Biochemist: The target is a bacterial plasmid stabilization protein: MNYAFHPEALQEYLDGVSWYAHISPRVAEAFILDAEGAIERILTHPRAWPVLEDDVRRCLLKRFPFAIYYCIEDAAITLYAVMHTSRRPGYWRSRTE

The starting binder is a nanobody, numbered sequentially along its chain: QVQLQESGGGLVQAGGSLRLSCAASGGISDLISMGWFRQAPGKEREFVAASFLNYNFAYYADSVRGRFTISRDNAKNTVYLEMNSLKPEDTAVYYCAALSNLSSGFRSARSYDFWGQGTQVTVSS

This is the structural model for those sequences.
Amino acid sequence: MNYAFHPEALQEYLDGVSWYAHISPRVAEAFILDAEGAIERILTHPRAWPVLEDDVRRCLLKRFPFAIYYCIEDAAITLYAVMHTSRRPGYWRSRTE
Amino acid sequence: QVQLQESGGGLVQAGGSLRLSCAASGGISDLISMGWFRQAPGKEREFVAASFLNYNFAYYADSVRGRFTISRDNAKNTVYLEMNSLKPEDTAVYYCAALSNLSSGFRSARSYDFWGQGTQVTVSS
């Protein structure tokens, strides 16, 4: 199963990588691995997480305070947000249109 | 379309150094990362190192960390791989790769849409 980032979700992910790289390269690498692990879990079991709204589902990272919001569209996954868990959900809603 | 041109491979004795270059041309403004993979005979292509083009961050395979350094020259749209303390197990064809669309992770060859022709690095004992 293939996936793609919404452009704004990709930017959020890269901003997260940059933020953790300021702490150290090792922390940024751990963040990347955690995010890739979350994406792998989504691709392996795309319906394992409940629909929250508008067909959007959420998978939490294991080590970092981020969540990946996604939809299943035509047998592919679209990642609509890579969101720090301290933010209020919903700011990404326009991305699903 | 992005085009990648590698150079700098060759034969070197164990403990020696080489510097690989990869010049990018074409529609390079959308690139996220450029990096290096390598393939030894009979093995799958494996990740070596990548540089994030808009960030001061480089990412390395564990087998080369501390020995290899990736760098870039933005004026020339070129990335370099400085390989130090070379070992016979570093012998491989080294491929430059560029990523514009993240679809399988930064270490996965499947995420890289553009590839160079490869340059041979041979480390003799």

Structural biologist: Every structure here is computed, and every verdict on binding comes from those models rather than from measurement.

Biochemist: The binder's Phe52, in CDR2, packs against the target's Leu14 and Val17. Is Phe52→Leu predicted to strengthen or weaken binding?

Structural biologist: Neither; predicted binding stays about the same. Leucine only grazes Val17, so the ring seems dispensable. The starting design remains the parent.

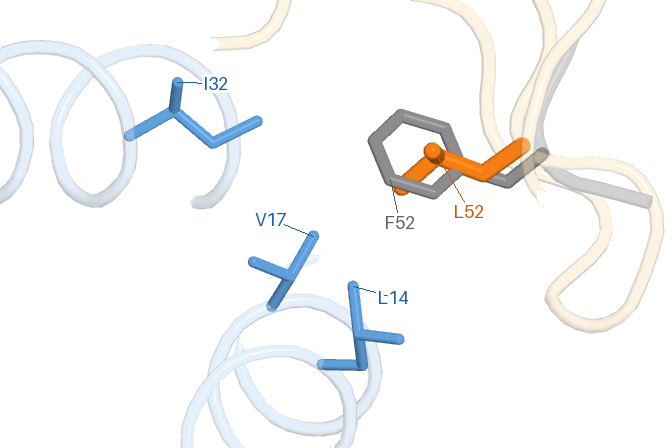
Phe52→Leu beside target Leu14, Val17 and Ile32, with the old side chain gray, the new one orange and target residues blue. The close-ups each come from a single predicted structure, whose polar contacts are dashed; the description keeps to bonds found in a majority of the models.

Biochemist: Leu99, in CDR3, has no steady target contact. Does Leu99→Met make a better binder?

Structural biologist: Yes, as modelled, and this mutant becomes the parent. Methionine makes no steady contact either, but the binder's Phe106 now reaches target Leu14. The benefit may be indirect, through how the loop sits.

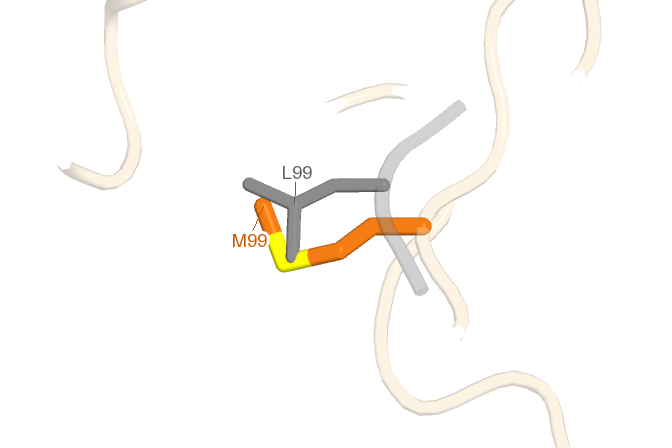
Leu99→Met, with no target residue close enough to draw.

Biochemist: The binder's Ile32, in CDR1, rests on target Leu14. Is Ile32→Arg harmful or helpful?

Structural biologist: Very harmful, the prediction says. The mutant has no reliably modelled position on the target. A long, charged side chain probably suits this hydrophobic spot poorly.

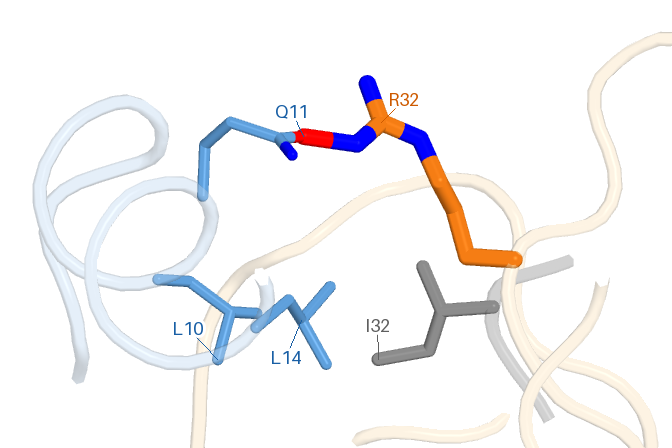
Binder Ile32→Arg beside target Leu10, Gln11 and Leu14.

Biochemist: Tyr55, in CDR2, hydrogen-bonds to the target's Gln11 and Asp15 and packs on Leu14 and Ser18. Evaluate Tyr55→Thr: better, worse or equivalent?

Structural biologist: Predicted equivalent, so the parent stays. Threonine merely brushes Ser18, while the binder's Phe52 gains packing on target Val17. Tyrosine's hydrogen bonds may add little, since water can satisfy the same groups.

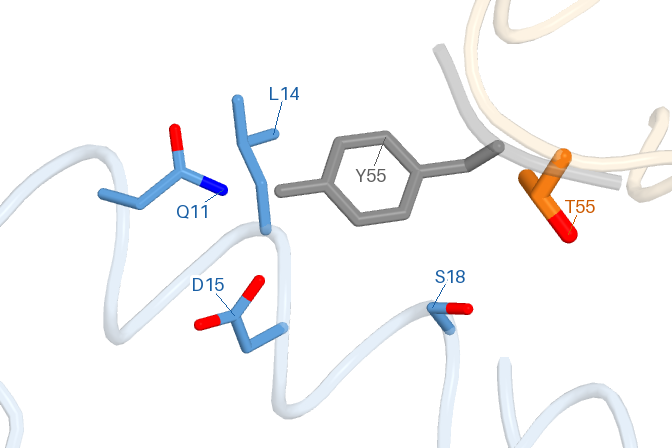
Tyr55→Thr beside target Gln11, Leu14, Asp15 and Ser18.

Biochemist: Ser104, in CDR3, only grazes target Tyr3. Would dropping Ser104→Val from the panel mean missing a better binder?

Structural biologist: No, drop it; predicted binding declines sharply. Val104 and neighbouring Ser103 both gain backbone hydrogen bonds to Tyr3, so contacts don't explain the loss. Valine branches at its beta carbon, next to the backbone, which may strain the loop.

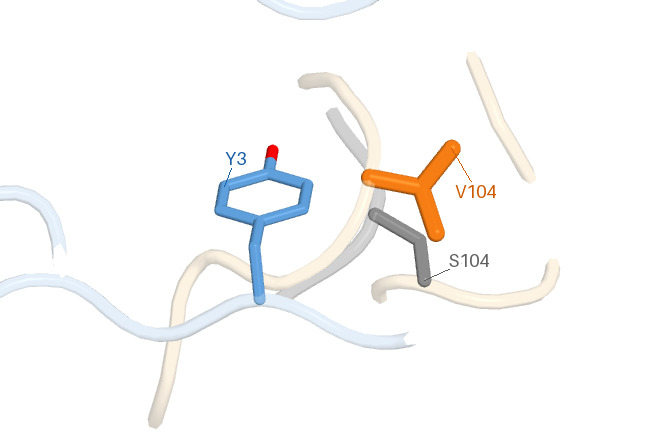
Ser104→Val beside target Tyr3.

Biochemist: Phe106, in CDR3, packs on the target's Tyr13, Leu14 and Ile32, and its backbone hydrogen-bonds to Glu36. Should Phe106→Trp strengthen or weaken binding?

Structural biologist: Neither; the prediction hardly moves. Tryptophan keeps those contacts except Tyr13, and the binder's Phe52 gains target Val17. The larger ring seems tolerated without adding anything.

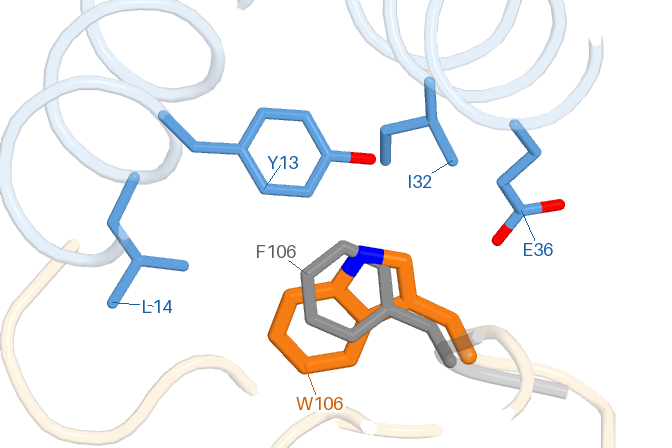
Phe106→Trp beside target Tyr13, Leu14, Ile32 and Glu36.

Biochemist: Back to the binder's Ile32, which sits against target Leu14. Does Ile32→Tyr improve the binder?

Structural biologist: No, it is predicted to be far worse. Tyrosine packs on target Leu10 as well as Leu14. The binder's Asp62 gains a salt bridge with target Arg26, and Ser103 a backbone hydrogen bond to target Tyr3. Those gains don't explain the result, but taken with arginine, it suggests that larger, more polar residues fit badly here.

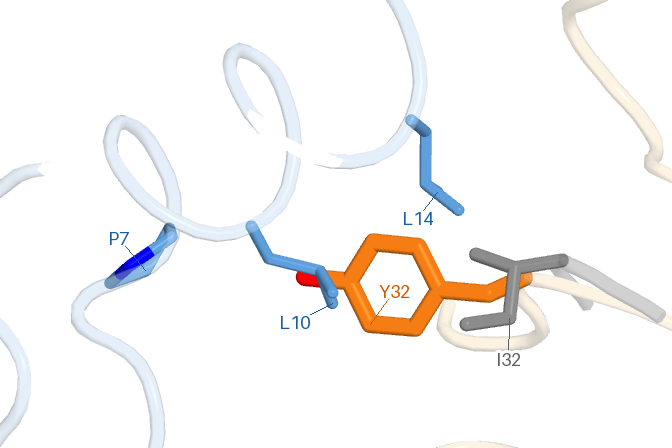
Binder Ile32→Tyr beside target Pro7, Leu10 and Leu14.

Biochemist: Tyr55 still contacts the target's Gln11, Leu14, Asp15 and Ser18. Does Tyr55→Ala hurt or help?

Structural biologist: Neither, going by the model. Alanine packs only on Ser18. The binder's Phe52 gains target Val17, Phe106 loses target Leu14, and framework Arg65 leaves the like-charged target Arg26. These shifts may cancel, or position 55 may simply matter little.

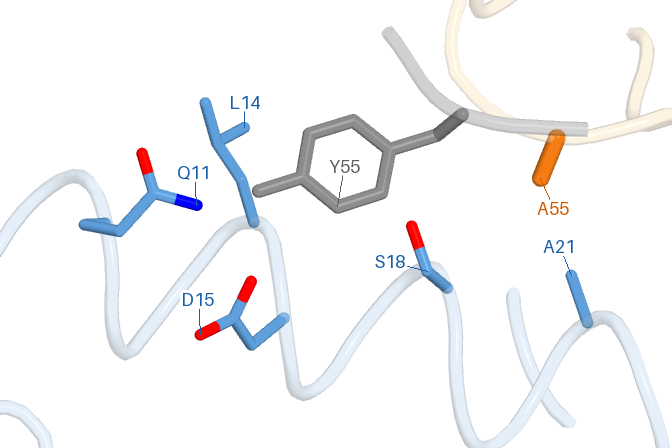
Tyr55→Ala beside target Gln11, Leu14, Asp15, Ser18 and Ala21.

Biochemist: Phe106 lies against the target's Tyr13, Leu14 and Ile32, with its backbone bonded to Glu36. How does Phe106→Leu compare: better, worse or equivalent?

Structural biologist: A better binder, by prediction, and the new parent. Leucine keeps only the packing on target Ile32 and the Glu36 bond. The binder's Phe52 gains target Val17, while Tyr59 loses target Glu29. The contacts offer no clear reason, though leucine's shape may seat the loop more comfortably.

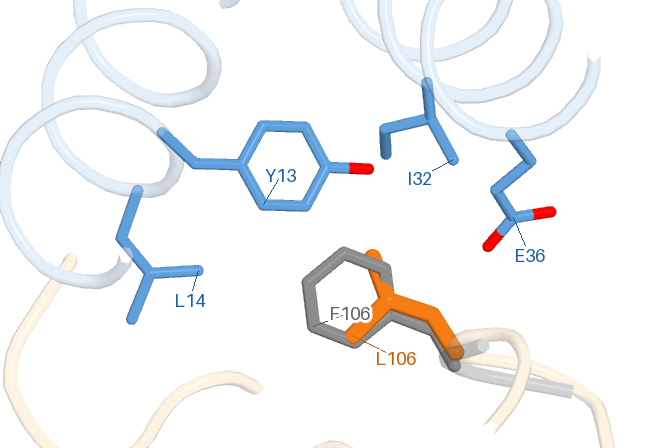
Phe106→Leu beside target Tyr13, Leu14, Ile32 and Glu36.

Biochemist: In this parent, Phe52 packs on target Leu14 and Val17. Would I miss a better binder by skipping Phe52→Met?

Structural biologist: No, skip it; computed binding falls steeply. Methionine touches the same residues, and the binder's Leu106 gains target Tyr13, so the contacts leave this unexplained. Leucine was tolerated in an earlier parent, so methionine's flexibility may matter more than the missing ring.

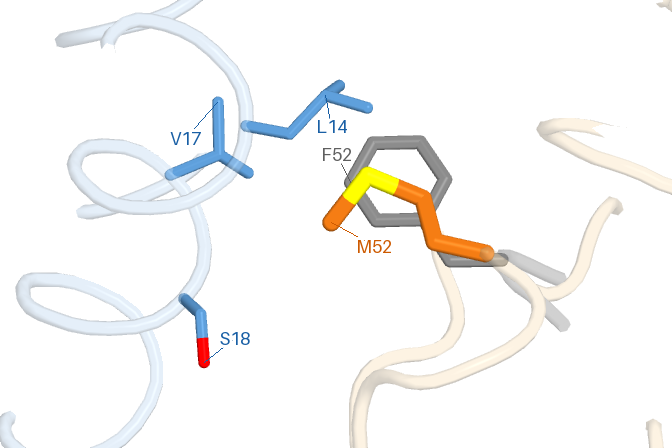
Phe52→Met beside target Leu14, Val17 and Ser18.

Biochemist: Tyr55 now packs on the target's Leu14, Asp15 and Ser18 and hydrogen-bonds to Asp15. Is Tyr55→Lys expected to strengthen or weaken binding?

Structural biologist: Neither; expected binding is about the same. Lysine keeps that packing and forms a salt bridge with Asp15, while the binder's Ile32 gains packing on target Leu10 and Leu14. The charge pair probably only repays the cost of shedding water. Tyrosine stays.

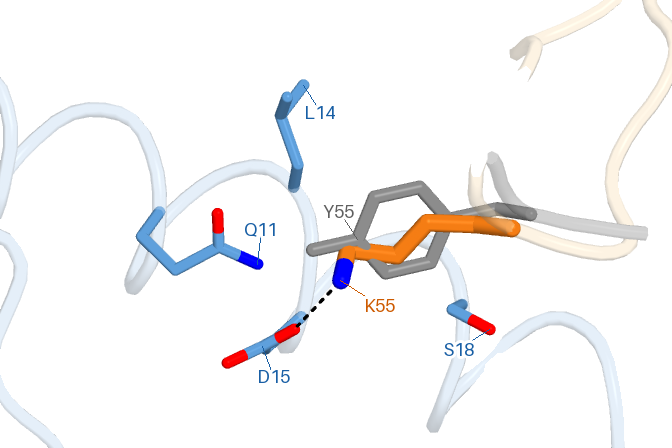
Tyr55→Lys beside target Gln11, Leu14, Asp15 and Ser18.

Biochemist: Arg107, in CDR3, makes no consistent contact with the target. Does Arg107→Tyr give a better binder?

Structural biologist: Yes, a far better one in the prediction, and it becomes the parent. Tyrosine packs on the target's Ile32. The binder's own Ile32 gains packing on target Leu14, and Leu106 on target Tyr13. The ring probably covers hydrophobic surface that arginine left unused, steadying the neighbouring contacts.

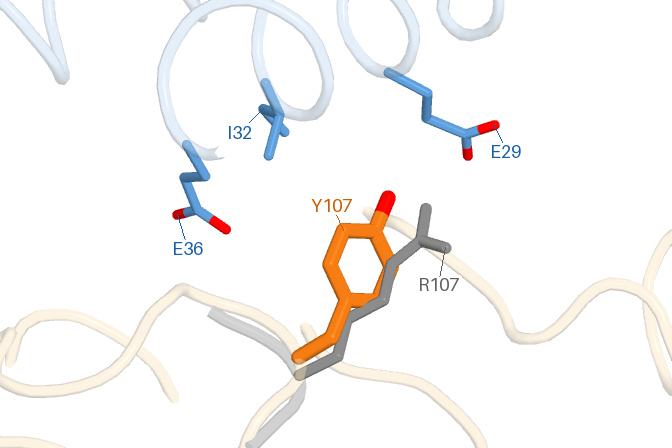
Arg107→Tyr beside target Glu29, Ile32 and Glu36.

Biochemist: Ser104 still just brushes target Tyr3. Is Ser104→Thr harmful or helpful?

Structural biologist: Harmful, according to the model. Threonine brushes Tyr3 too, so the contacts give no reason. It keeps serine's hydroxyl but shares valine's beta branch, which suggests that the branching is the trouble.

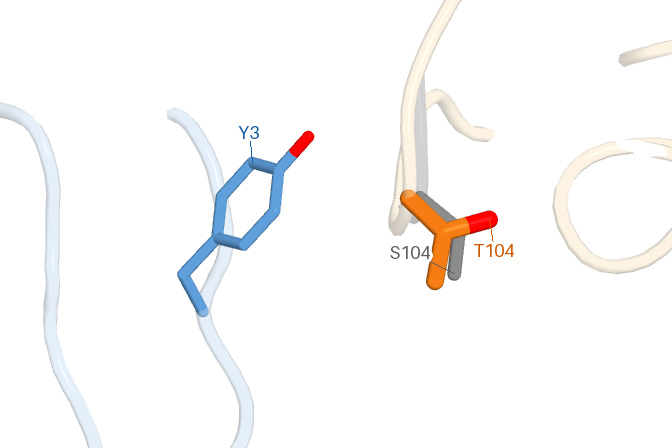
Ser104→Thr beside target Tyr3.

Biochemist: Its CDR3 neighbour Ser103 also touches target Tyr3 only lightly. Is Ser103→Val better, worse or equivalent?

Structural biologist: Equivalent, as computed. Valine touches Tyr3 just as lightly. This position apparently has room for a branch but gains nothing from it.

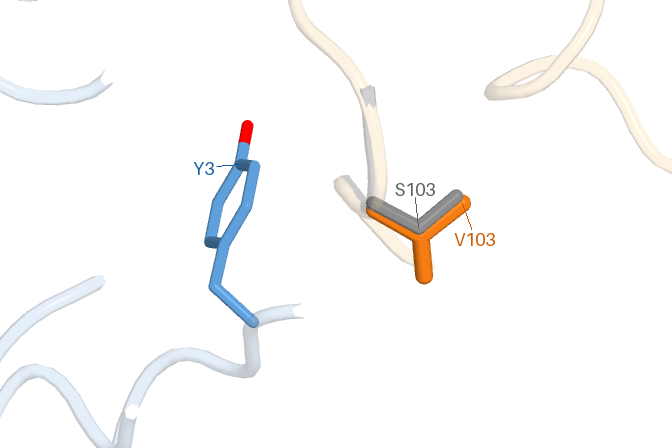
Ser103→Val beside target Tyr3.

Biochemist: Ser103 stays, then, grazing target Tyr3. If I leave out Ser103→Asp, do I miss a better binder?

Structural biologist: No, it is predicted to bind about the same. Aspartate also grazes Tyr3, and the binder's Ser104 gains a backbone hydrogen bond to it. With both a hydrophobic and a charged residue tolerated, this side chain probably contributes little.

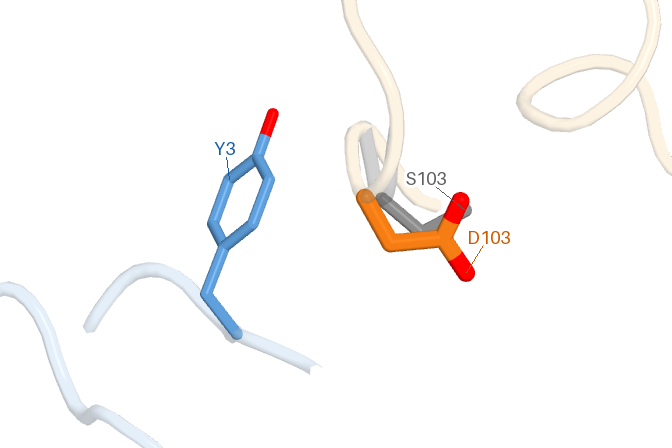
Ser103→Asp beside target Tyr3.

Biochemist: Leu106 packs on the target's Tyr13 and Ile32, and its backbone hydrogen-bonds to Glu36. Is Leu106→Ile predicted to strengthen or weaken binding?

Structural biologist: Predicted to weaken it greatly. Isoleucine keeps target Ile32 and Glu36 but loses Tyr13. The binder's Tyr107 also loses target Ile32, and Tyr55 its packing on target Asp15. Phe57 gains target Glu29 and Ser104 a backbone bond to target Tyr3, evidently without compensating. Earlier mutants lost Tyr13 at no predicted cost, so I suspect the beta branch, which phenylalanine, tryptophan and leucine all lack, shifts the loop.

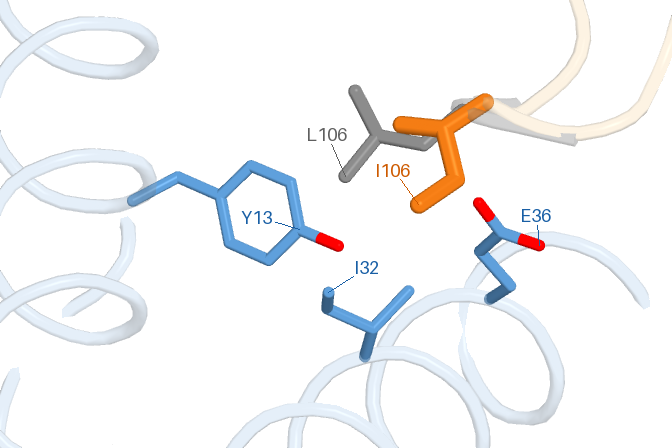
Leu106→Ile beside target Tyr13, Ile32 and Glu36.

Biochemist: Which design comes out best overall?

Structural biologist: The one carrying Leu99→Met + Phe106→Leu + Arg107→Tyr, which has a confidently modelled interface and is predicted to bind far better than the start.

Its sequence is: QVQLQESGGGLVQAGGSLRLSCAASGGISDLISMGWFRQAPGKEREFVAASFLNYNFAYYADSVRGRFTISRDNAKNTVYLEMNSLKPEDTAVYYCAAMSNLSSGLYSARSYDFWGQGTQVTVSS

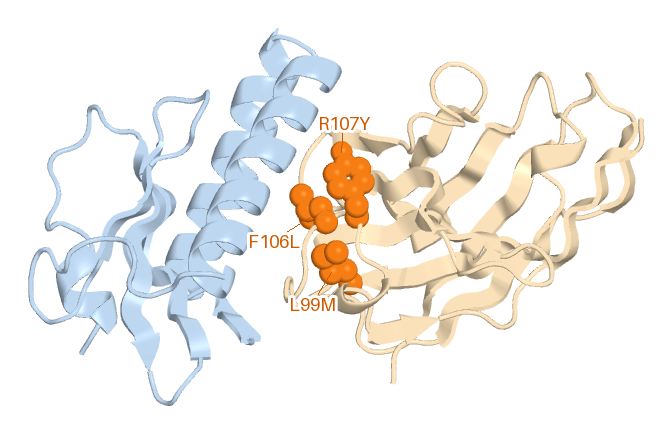
The whole final complex, with the target pale blue, the binder pale orange and side chains that differ from the start as orange spheres.

Biochemist: What does this target want from a binder?

Structural biologist: The predictions favor well-fitted hydrophobic cover for its helical face. The binder's Ile32 and Phe52 meet target Leu14, with Phe52 also on Val17. Phe57 covers the target's Val17, Ala21, Ala28 and Ile32, and Leu102 its Phe5, Leu10 and Tyr13, though neither was varied. In CDR3, the models prefer leucine at 106, against target Tyr13 and Ile32, tyrosine at 107, also against target Ile32, and methionine at 99, without steady contact.

The polar links include backbone hydrogen bonds from Gly105 to target Tyr3 and from Leu106 to target Glu36. Framework Arg65 forms a salt bridge with target Glu29, although it also lies against the like-charged Arg26.

The predictions favor keeping compact isoleucine at binder position 32, phenylalanine or perhaps leucine at 52, and small serine at 104, while 55 and 103 accept varied chemistry. They argue against large or charged residues at 32, methionine at 52, and beta branching at 104 or 106. Extra hydrogen bonds and salt bridges alone bring no predicted gain in these mutants; side-chain shape seems to matter more.